Interviewer: How does the starting design, a 69-residue minibinder, sit on its target, an anti-sigma factor antagonist from Actinomycetota?

Starting design: SKEEEKKAVKEAIRELVKPYMETVAAYYKAMEETESEKEKEKLRKAFEKIKKKFIKDLPKLLEKLWELN

Target: MEGPQRRHGDSGDSVGELAEGRAAEIVIDTGIEPTGAPLITVSGELDSSNVASLEAAIASITAERPERLVFDLSGLRFMDSAGISALIGATGKVRDVRLREPSQAVRRVIELTGLTGVLPIGP

Here is the predicted structure of the unmutated complex.
Amino acid sequence: MEGPQRRHGDSGDSVGELAEGRAAEIVIDTGIEPTGAPLITVSGELDSSNVASLEAAIASITAERPERLVFDLSGLRFMDSAGISALIGATGKVRDVRLREPSQAVRRVIELTGLTGVLPIGP
Amino acid sequence: SKEEEKKAVKEAIRELVKPYMETVAAYYKAMEETESEKEKEKLRKAFEKIKKKFIKDLPKLLEKLWELN
């Protein structure tokens, strides 16, 4: 079955409804890694439109004051300053924050900003 | 209250980080567009000063947030 995926051509080229940028989609999962540390898995694209979801997961996990918190970024395709700020905020609640498996693009953002010391990447 | 102070510190972190990341992007774009080695060196020195201030200021906010938790 094929849905009606037609693009309707009409005379809208001069009529400006603001084309909203597509809202970024994010999936946040929480768990425990094999070492026993809390794990937050972030998939999709992270920006100011959805960062509250990540902040809520961080707040929930850090309420127990864990010694270590791991972020699995293997499914994260994009992150802006809102995402960076949320991760930095976690370092004010947990002494050992680790980022795992960032894409090259996400890794480059962390490295170019000079934040590898604040947001260590690794096991 | 402590909750209002935590909110204020988190907002201060966002206000520090957002313009800094914009500056980083602008710096690397300018470096790509600049051909003169002398002009590149001026850009590099200016950016290192900005980066140094950011690396100095961010931990102060993190320590404040840590103290409030």

Designer: It lies across it with two helices. On the first, binder V17, K18, Y20, M21, V24 and Y28 cover a patch including target S81, I84, L112 and T113, while binder R14 forms a salt bridge with target E55. The second brings binder F54, L58, L62, L65 and W66 against target L115 and the stretch from I88 to R95. All structures and binding effects here are computed, and only experiments could confirm them.

Interviewer: Each variant is compared with the parent, the best design so far. Binder Y28 rests on target L112, and binder L65 on target G89 and G92. Is predicted binding gained or reduced with Y28→L plus L65→Y?

Designer: Reduced, and the variant has no reliable placement. One site loses a ring and the other gains one, but their effects can't be separated.

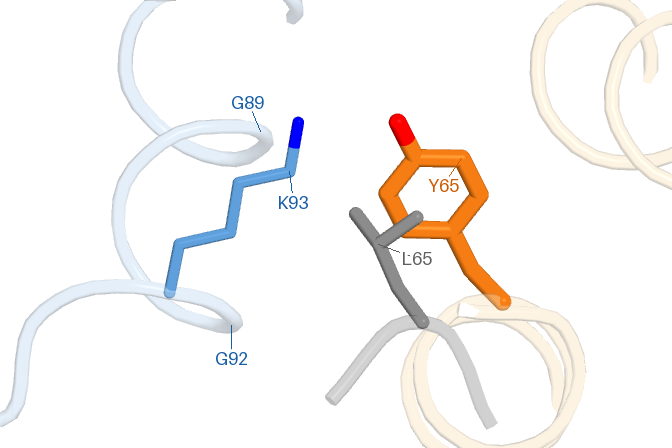
L65→Y beside target G89, G92 and K93, with the old side chain gray, the new one orange and target residues blue. The close-ups each come from a single predicted structure, whose polar contacts are dashed; the discussion ignores those that don't recur across predictions.

Interviewer: Binder M21, in the first helix, contacts target D80, S81, I84 and T113. How does M21→A look for binding?

Designer: Poor; predicted binding deteriorates, and the pose becomes uncertain. Alanine probably leaves a hollow where the long methionine spanned the patch.

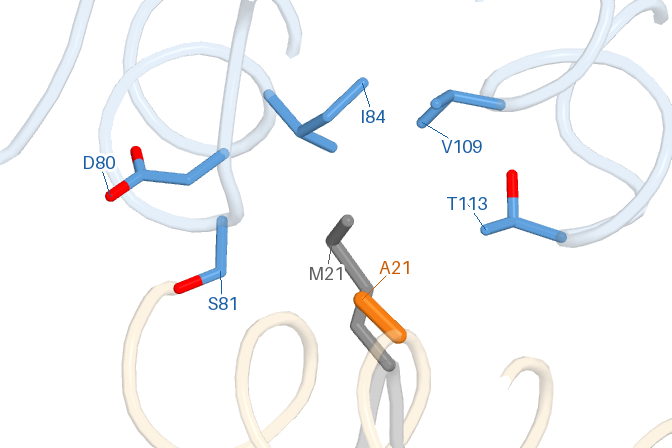
M21→A overlaid on the parent's pose, near target D80, S81, I84, V109 and T113.

Interviewer: I need a binder at least as good as the parent. Does M21→V with W66→R clear that bar? Binder W66 lies along target G92 through R95.

Designer: No, it's predicted to fall short, with no dependable pose. Valine is shorter than methionine and less suited to a helix, while arginine replaces a ring with a charge. Either could matter.

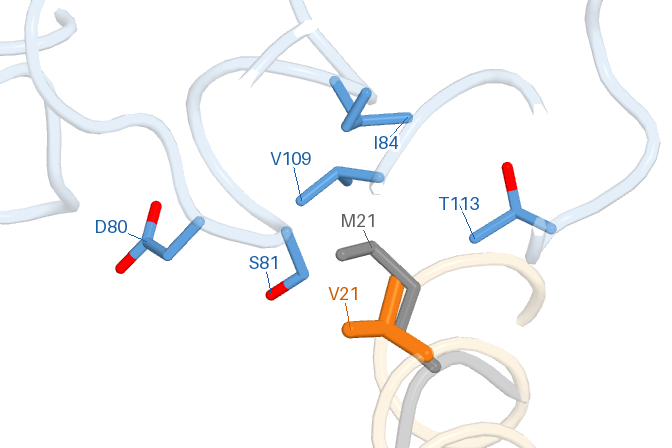
M21→V overlaid on the parent's pose, near target D80, S81, I84, V109 and T113.

Interviewer: Binder F54, in the second helix, leans on target L115. After F54→H, how well should it bind?

Designer: Probably less well than before, and its placement is unclear. Histidine keeps a ring, but a smaller, polar one that likely suits leucine less.

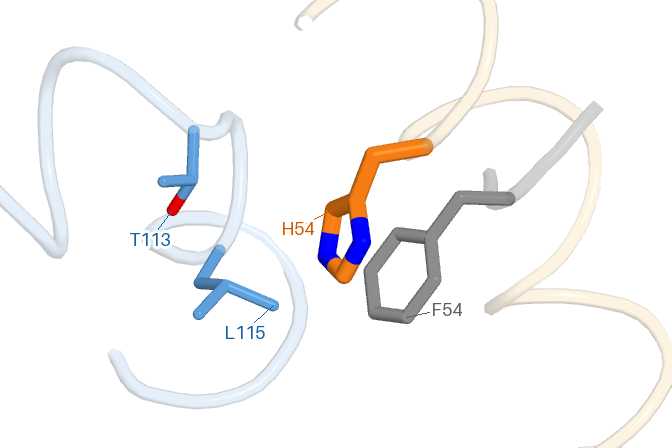
F54→H beside target T113 and L115.

Interviewer: Binder I13 only grazes target S85 and I88. How would I13→F, together with F54→G at the target L115 contact, change engagement?

Designer: It weakens predicted engagement and leaves no trustworthy pose. Glycine removes the side chain and can loosen a helix, while the new phenylalanine may crowd its site. Neither is tested alone here.

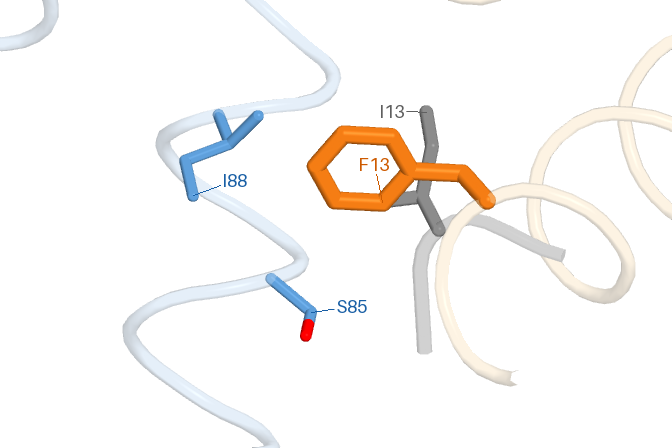
I13→F overlaid on the parent's pose, near target S85 and I88.

Interviewer: Back to binder L65, over target G89 and G92. Is binding gained or reduced with L65→F?

Designer: Neither; the prediction is about unchanged, so the parent stays. The binder sits differently, though, with F65 against target L112. That doesn't show that the glycine surface accepts a ring.

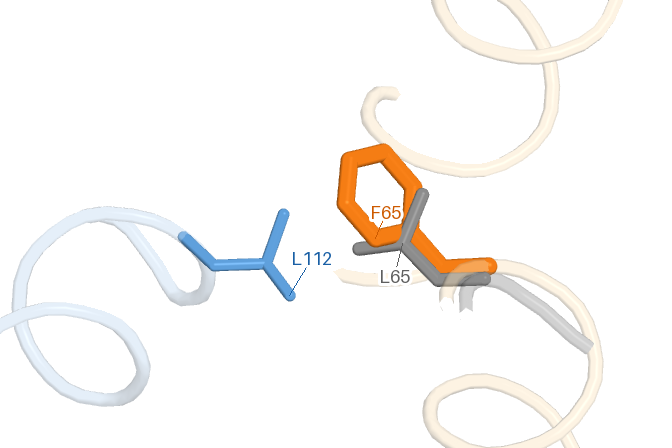
L65→F near target L112, with the old binder overlaid on the new pose.

Interviewer: Binder I55 just brushes target G114. How does I55→P look?

Designer: Poor; modelled binding deteriorates, with no settled pose. Proline lacks the backbone hydrogen a helix needs, so it may distort the second helix.

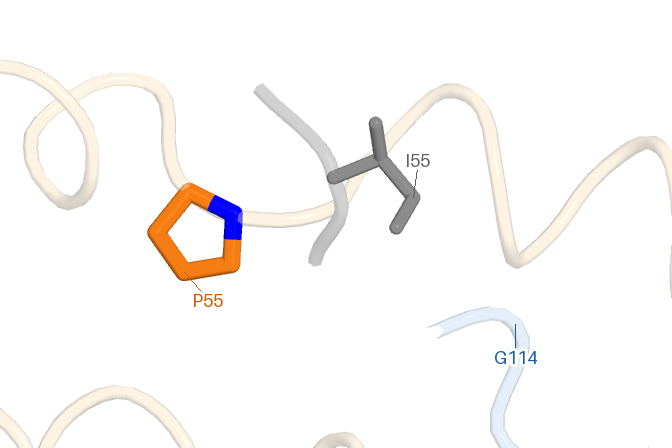
I55→P overlaid on the parent's pose, near target G114.

Interviewer: Binder K51 also skims target G114. Does K51→T at least match the parent?

Designer: No, it falls short in the prediction and can't be placed reliably. So light a contact doesn't explain that; perhaps threonine, branched close to the backbone, supports the helix less well.

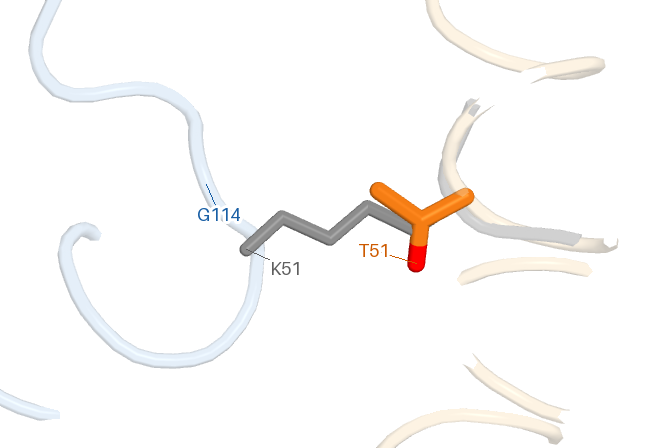
K51→T overlaid on the parent's pose, near target G114.

Interviewer: After F54→K, at the contact with target L115, how well should the binder hold?

Designer: Probably less well, and no clear pose emerges. Lysine offers a flexible, charged chain where the leucine seems to prefer a broad nonpolar face.

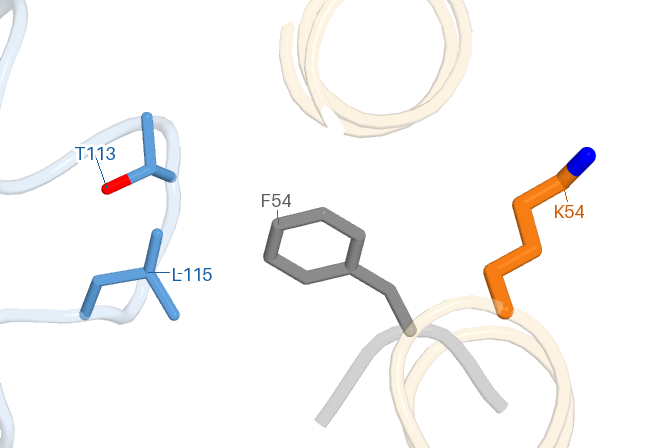
F54→K beside target T113 and L115.

Interviewer: Binder L58, in the second helix, sits against target I88. How would L58→V change engagement?

Designer: It leaves predicted engagement about unchanged. The shorter valine hardly reaches target I88, but binder I13 now settles against target S85, which may compensate. The parent keeps its leucine.

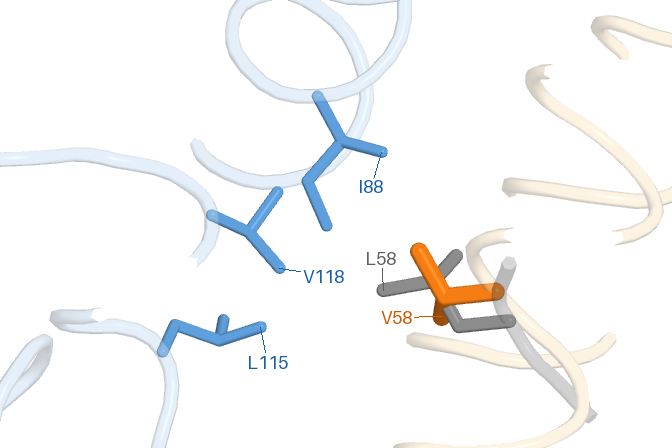
L58→V beside target I88, L115 and V118.

Interviewer: Is binding gained or reduced with F54→L, facing target L115?

Designer: Reduced, by the prediction, and the pose is doubtful. Leucine is nonpolar too, so greasiness alone seems insufficient. Taken with the other swaps here, this suggests phenylalanine's size and flat shape matter.

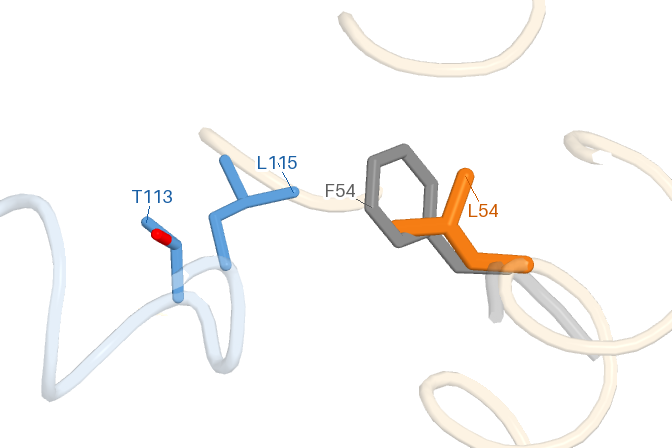
F54→L overlaid on the parent's pose, near target T113 and L115.

Interviewer: Binder W66, late in the second helix, covers target G92, K93, V94 and R95. How does W66→N look on its own?

Designer: Poor; expected binding deteriorates, without a convincing pose. Asparagine may be too short to reach along that stretch.

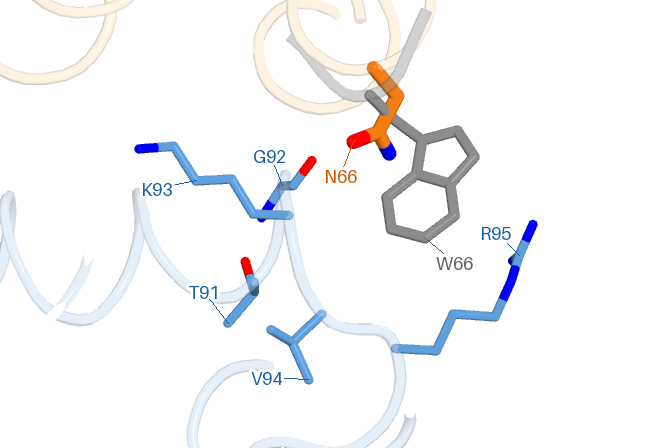
W66→N overlaid on the parent's pose, near target T91, G92, K93, V94 and R95.

Interviewer: Binder Y20 rests on target T113 and hydrogen-bonds to its backbone, and binder L62 meets target I88. Does Y20→K with L62→M hold up against the parent?

Designer: No, it's predicted to fall short, and its position is unresolved. Losing tyrosine's ring and hydroxyl is a plausible cause, but methionine could also fit poorly.

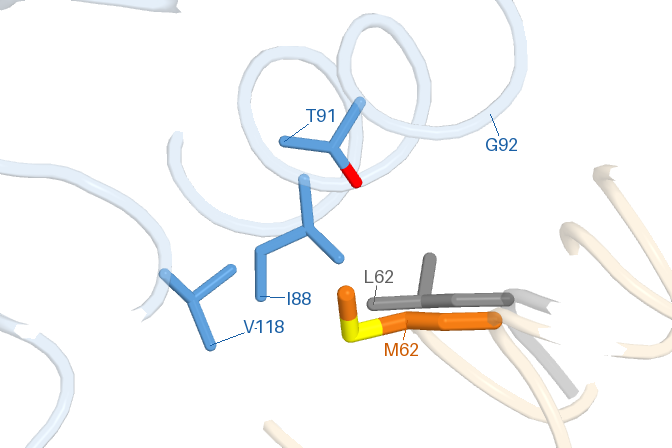
L62→M beside target I88, T91, G92 and V118.

Interviewer: Binder K6, early in the first helix, has no lasting target contact. After K6→E, how well should it bind?

Designer: Probably better than before, so this becomes the parent. E6 forms a salt bridge with target K93. Binder K10 puts a like charge near that lysine, so adding a negative one plausibly helps. Binder I13 also gains contact with target S85, while binder M21 loses target D80 and binder N69 loses its hydrogen bond to target G92's backbone.

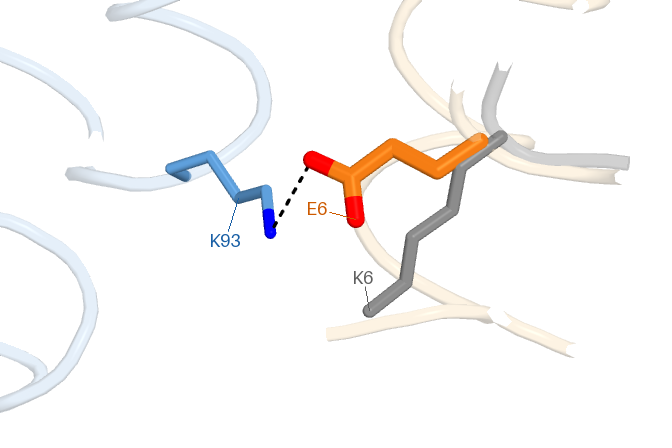
K6→E beside target K93.

Interviewer: In this parent, binder M21 contacts target S81 and I84. Binder W66 lies against target G92 and K93 and hydrogen-bonds to the backbone of T91 and G92. How would M21→V with W66→R change engagement now?

Designer: It weakens predicted engagement sharply, leaving no credible pose. The new salt bridge doesn't rescue this pair. Shortening residue 21 is a suspect, given the alanine result, but isn't isolated.

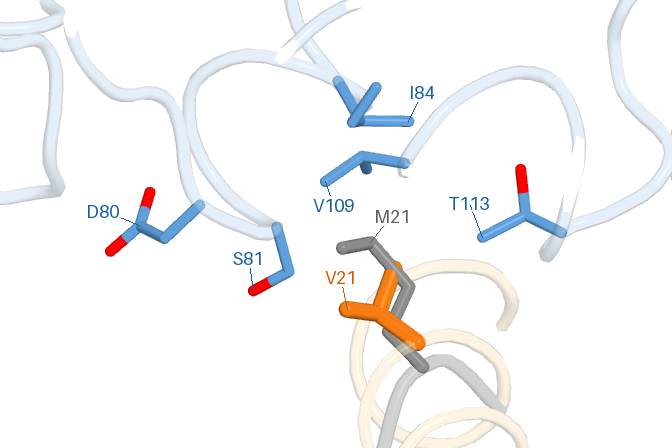
M21→V overlaid on the parent's pose, near target D80, S81, I84, V109 and T113.

Interviewer: Binder K2 has no regular target contact, and W66 sits as just described. Is binding gained or reduced with K2→R plus W66→R?

Designer: Gained, by a large predicted margin, and both swaps enter the parent. R2 still stays clear of the target. R66 lies against target G92 and hydrogen-bonds to T91's backbone, while binder I13 loses target S85. Arginine's length and hydrogen-bond donors may suit exposed backbone, but the contacts don't explain so large a gain, and neither swap earns sole credit. It does make M21→V the likelier problem in the earlier pairs.

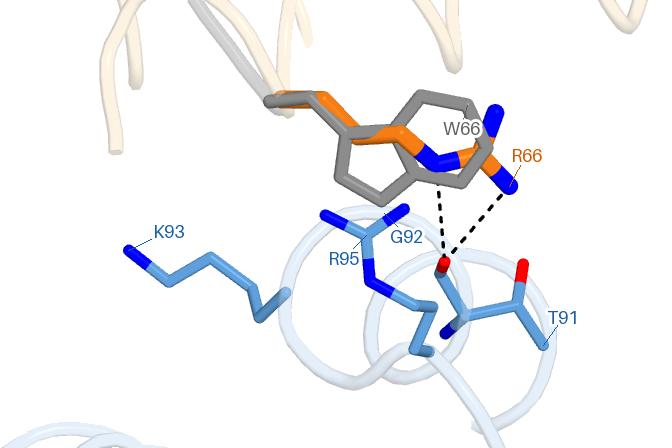
W66→R beside target T91, G92, K93 and R95.

Interviewer: Binder I13 is again only lightly touching target S85 and I88. How does I13→M look?

Designer: Very poor; predicted binding deteriorates greatly. M13 reaches target I88 and G89, but binder L65 loses target G92. The longer chain may nudge the second helix away, though that's a guess. New contacts needn't mean a better design.

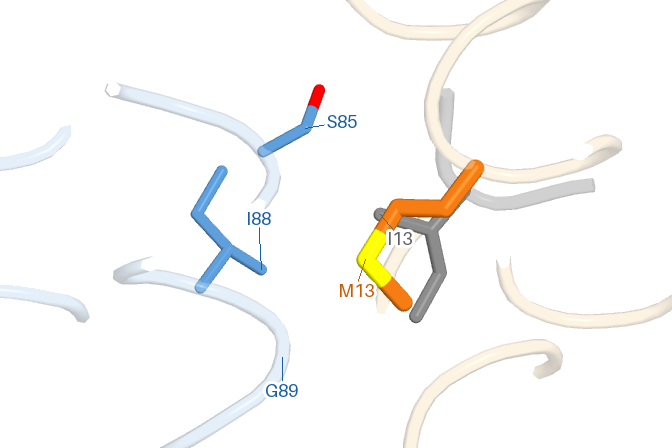
I13→M beside target S85, I88 and G89.

Interviewer: Binder Y28 still rests on target L112. Is Y28→V at least as good as the parent?

Designer: Yes, it roughly matches it in the prediction, though the parent stays. Valine only brushes target L112, while binder V17 gains target S81 and binder I55 closes on target G114, perhaps making up the difference.

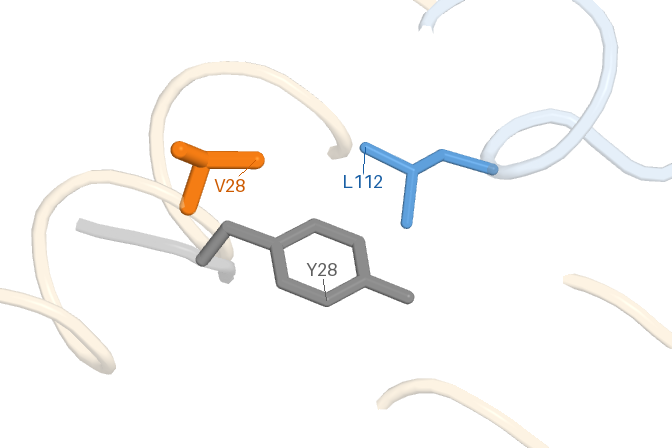
Y28→V beside target L112.

Interviewer: Which design comes out best overall?

Designer: The one carrying K2→R, K6→E and W66→R. It's predicted to bind far better than the start, with a confidently modelled interface.

Final design: SREEEEKAVKEAIRELVKPYMETVAAYYKAMEETESEKEKEKLRKAFEKIKKKFIKDLPKLLEKLRELN

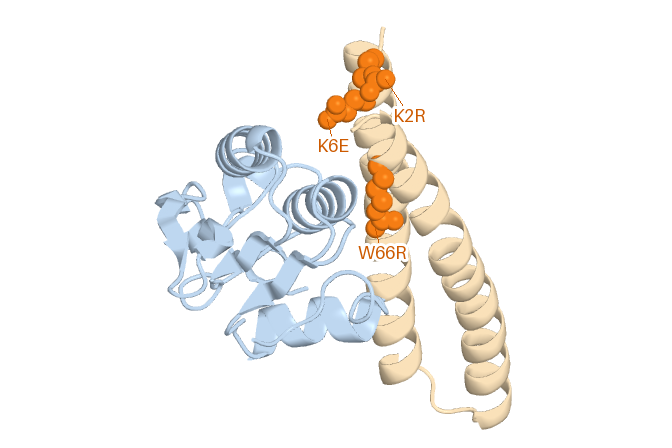
The final complex, with the target pale blue, the binder pale orange and side chains that differ from the start as orange spheres.

Interviewer: What does this target want from a binder?

Designer: The predictions favor a nonpolar middle: a long methionine at binder 21 over target S81 and I84, phenylalanine at 54 against target L115, and leucines at 58 and 62 around target I88. Binder Y20 and V24 cover target T113, and L65 lies over target G89 and G92. Around these they favor complementary polar groups, with binder E6 opposite target K93, binder R14 opposite target E55, and binder R66, introduced alongside R2, reaching target T91's backbone.

Binder positions 28 and 58 each tolerate valine. The predictions argue against shortening 21, replacing F54, methionine at 13, asparagine at 66, and proline at 55 or threonine at 51 in the second helix.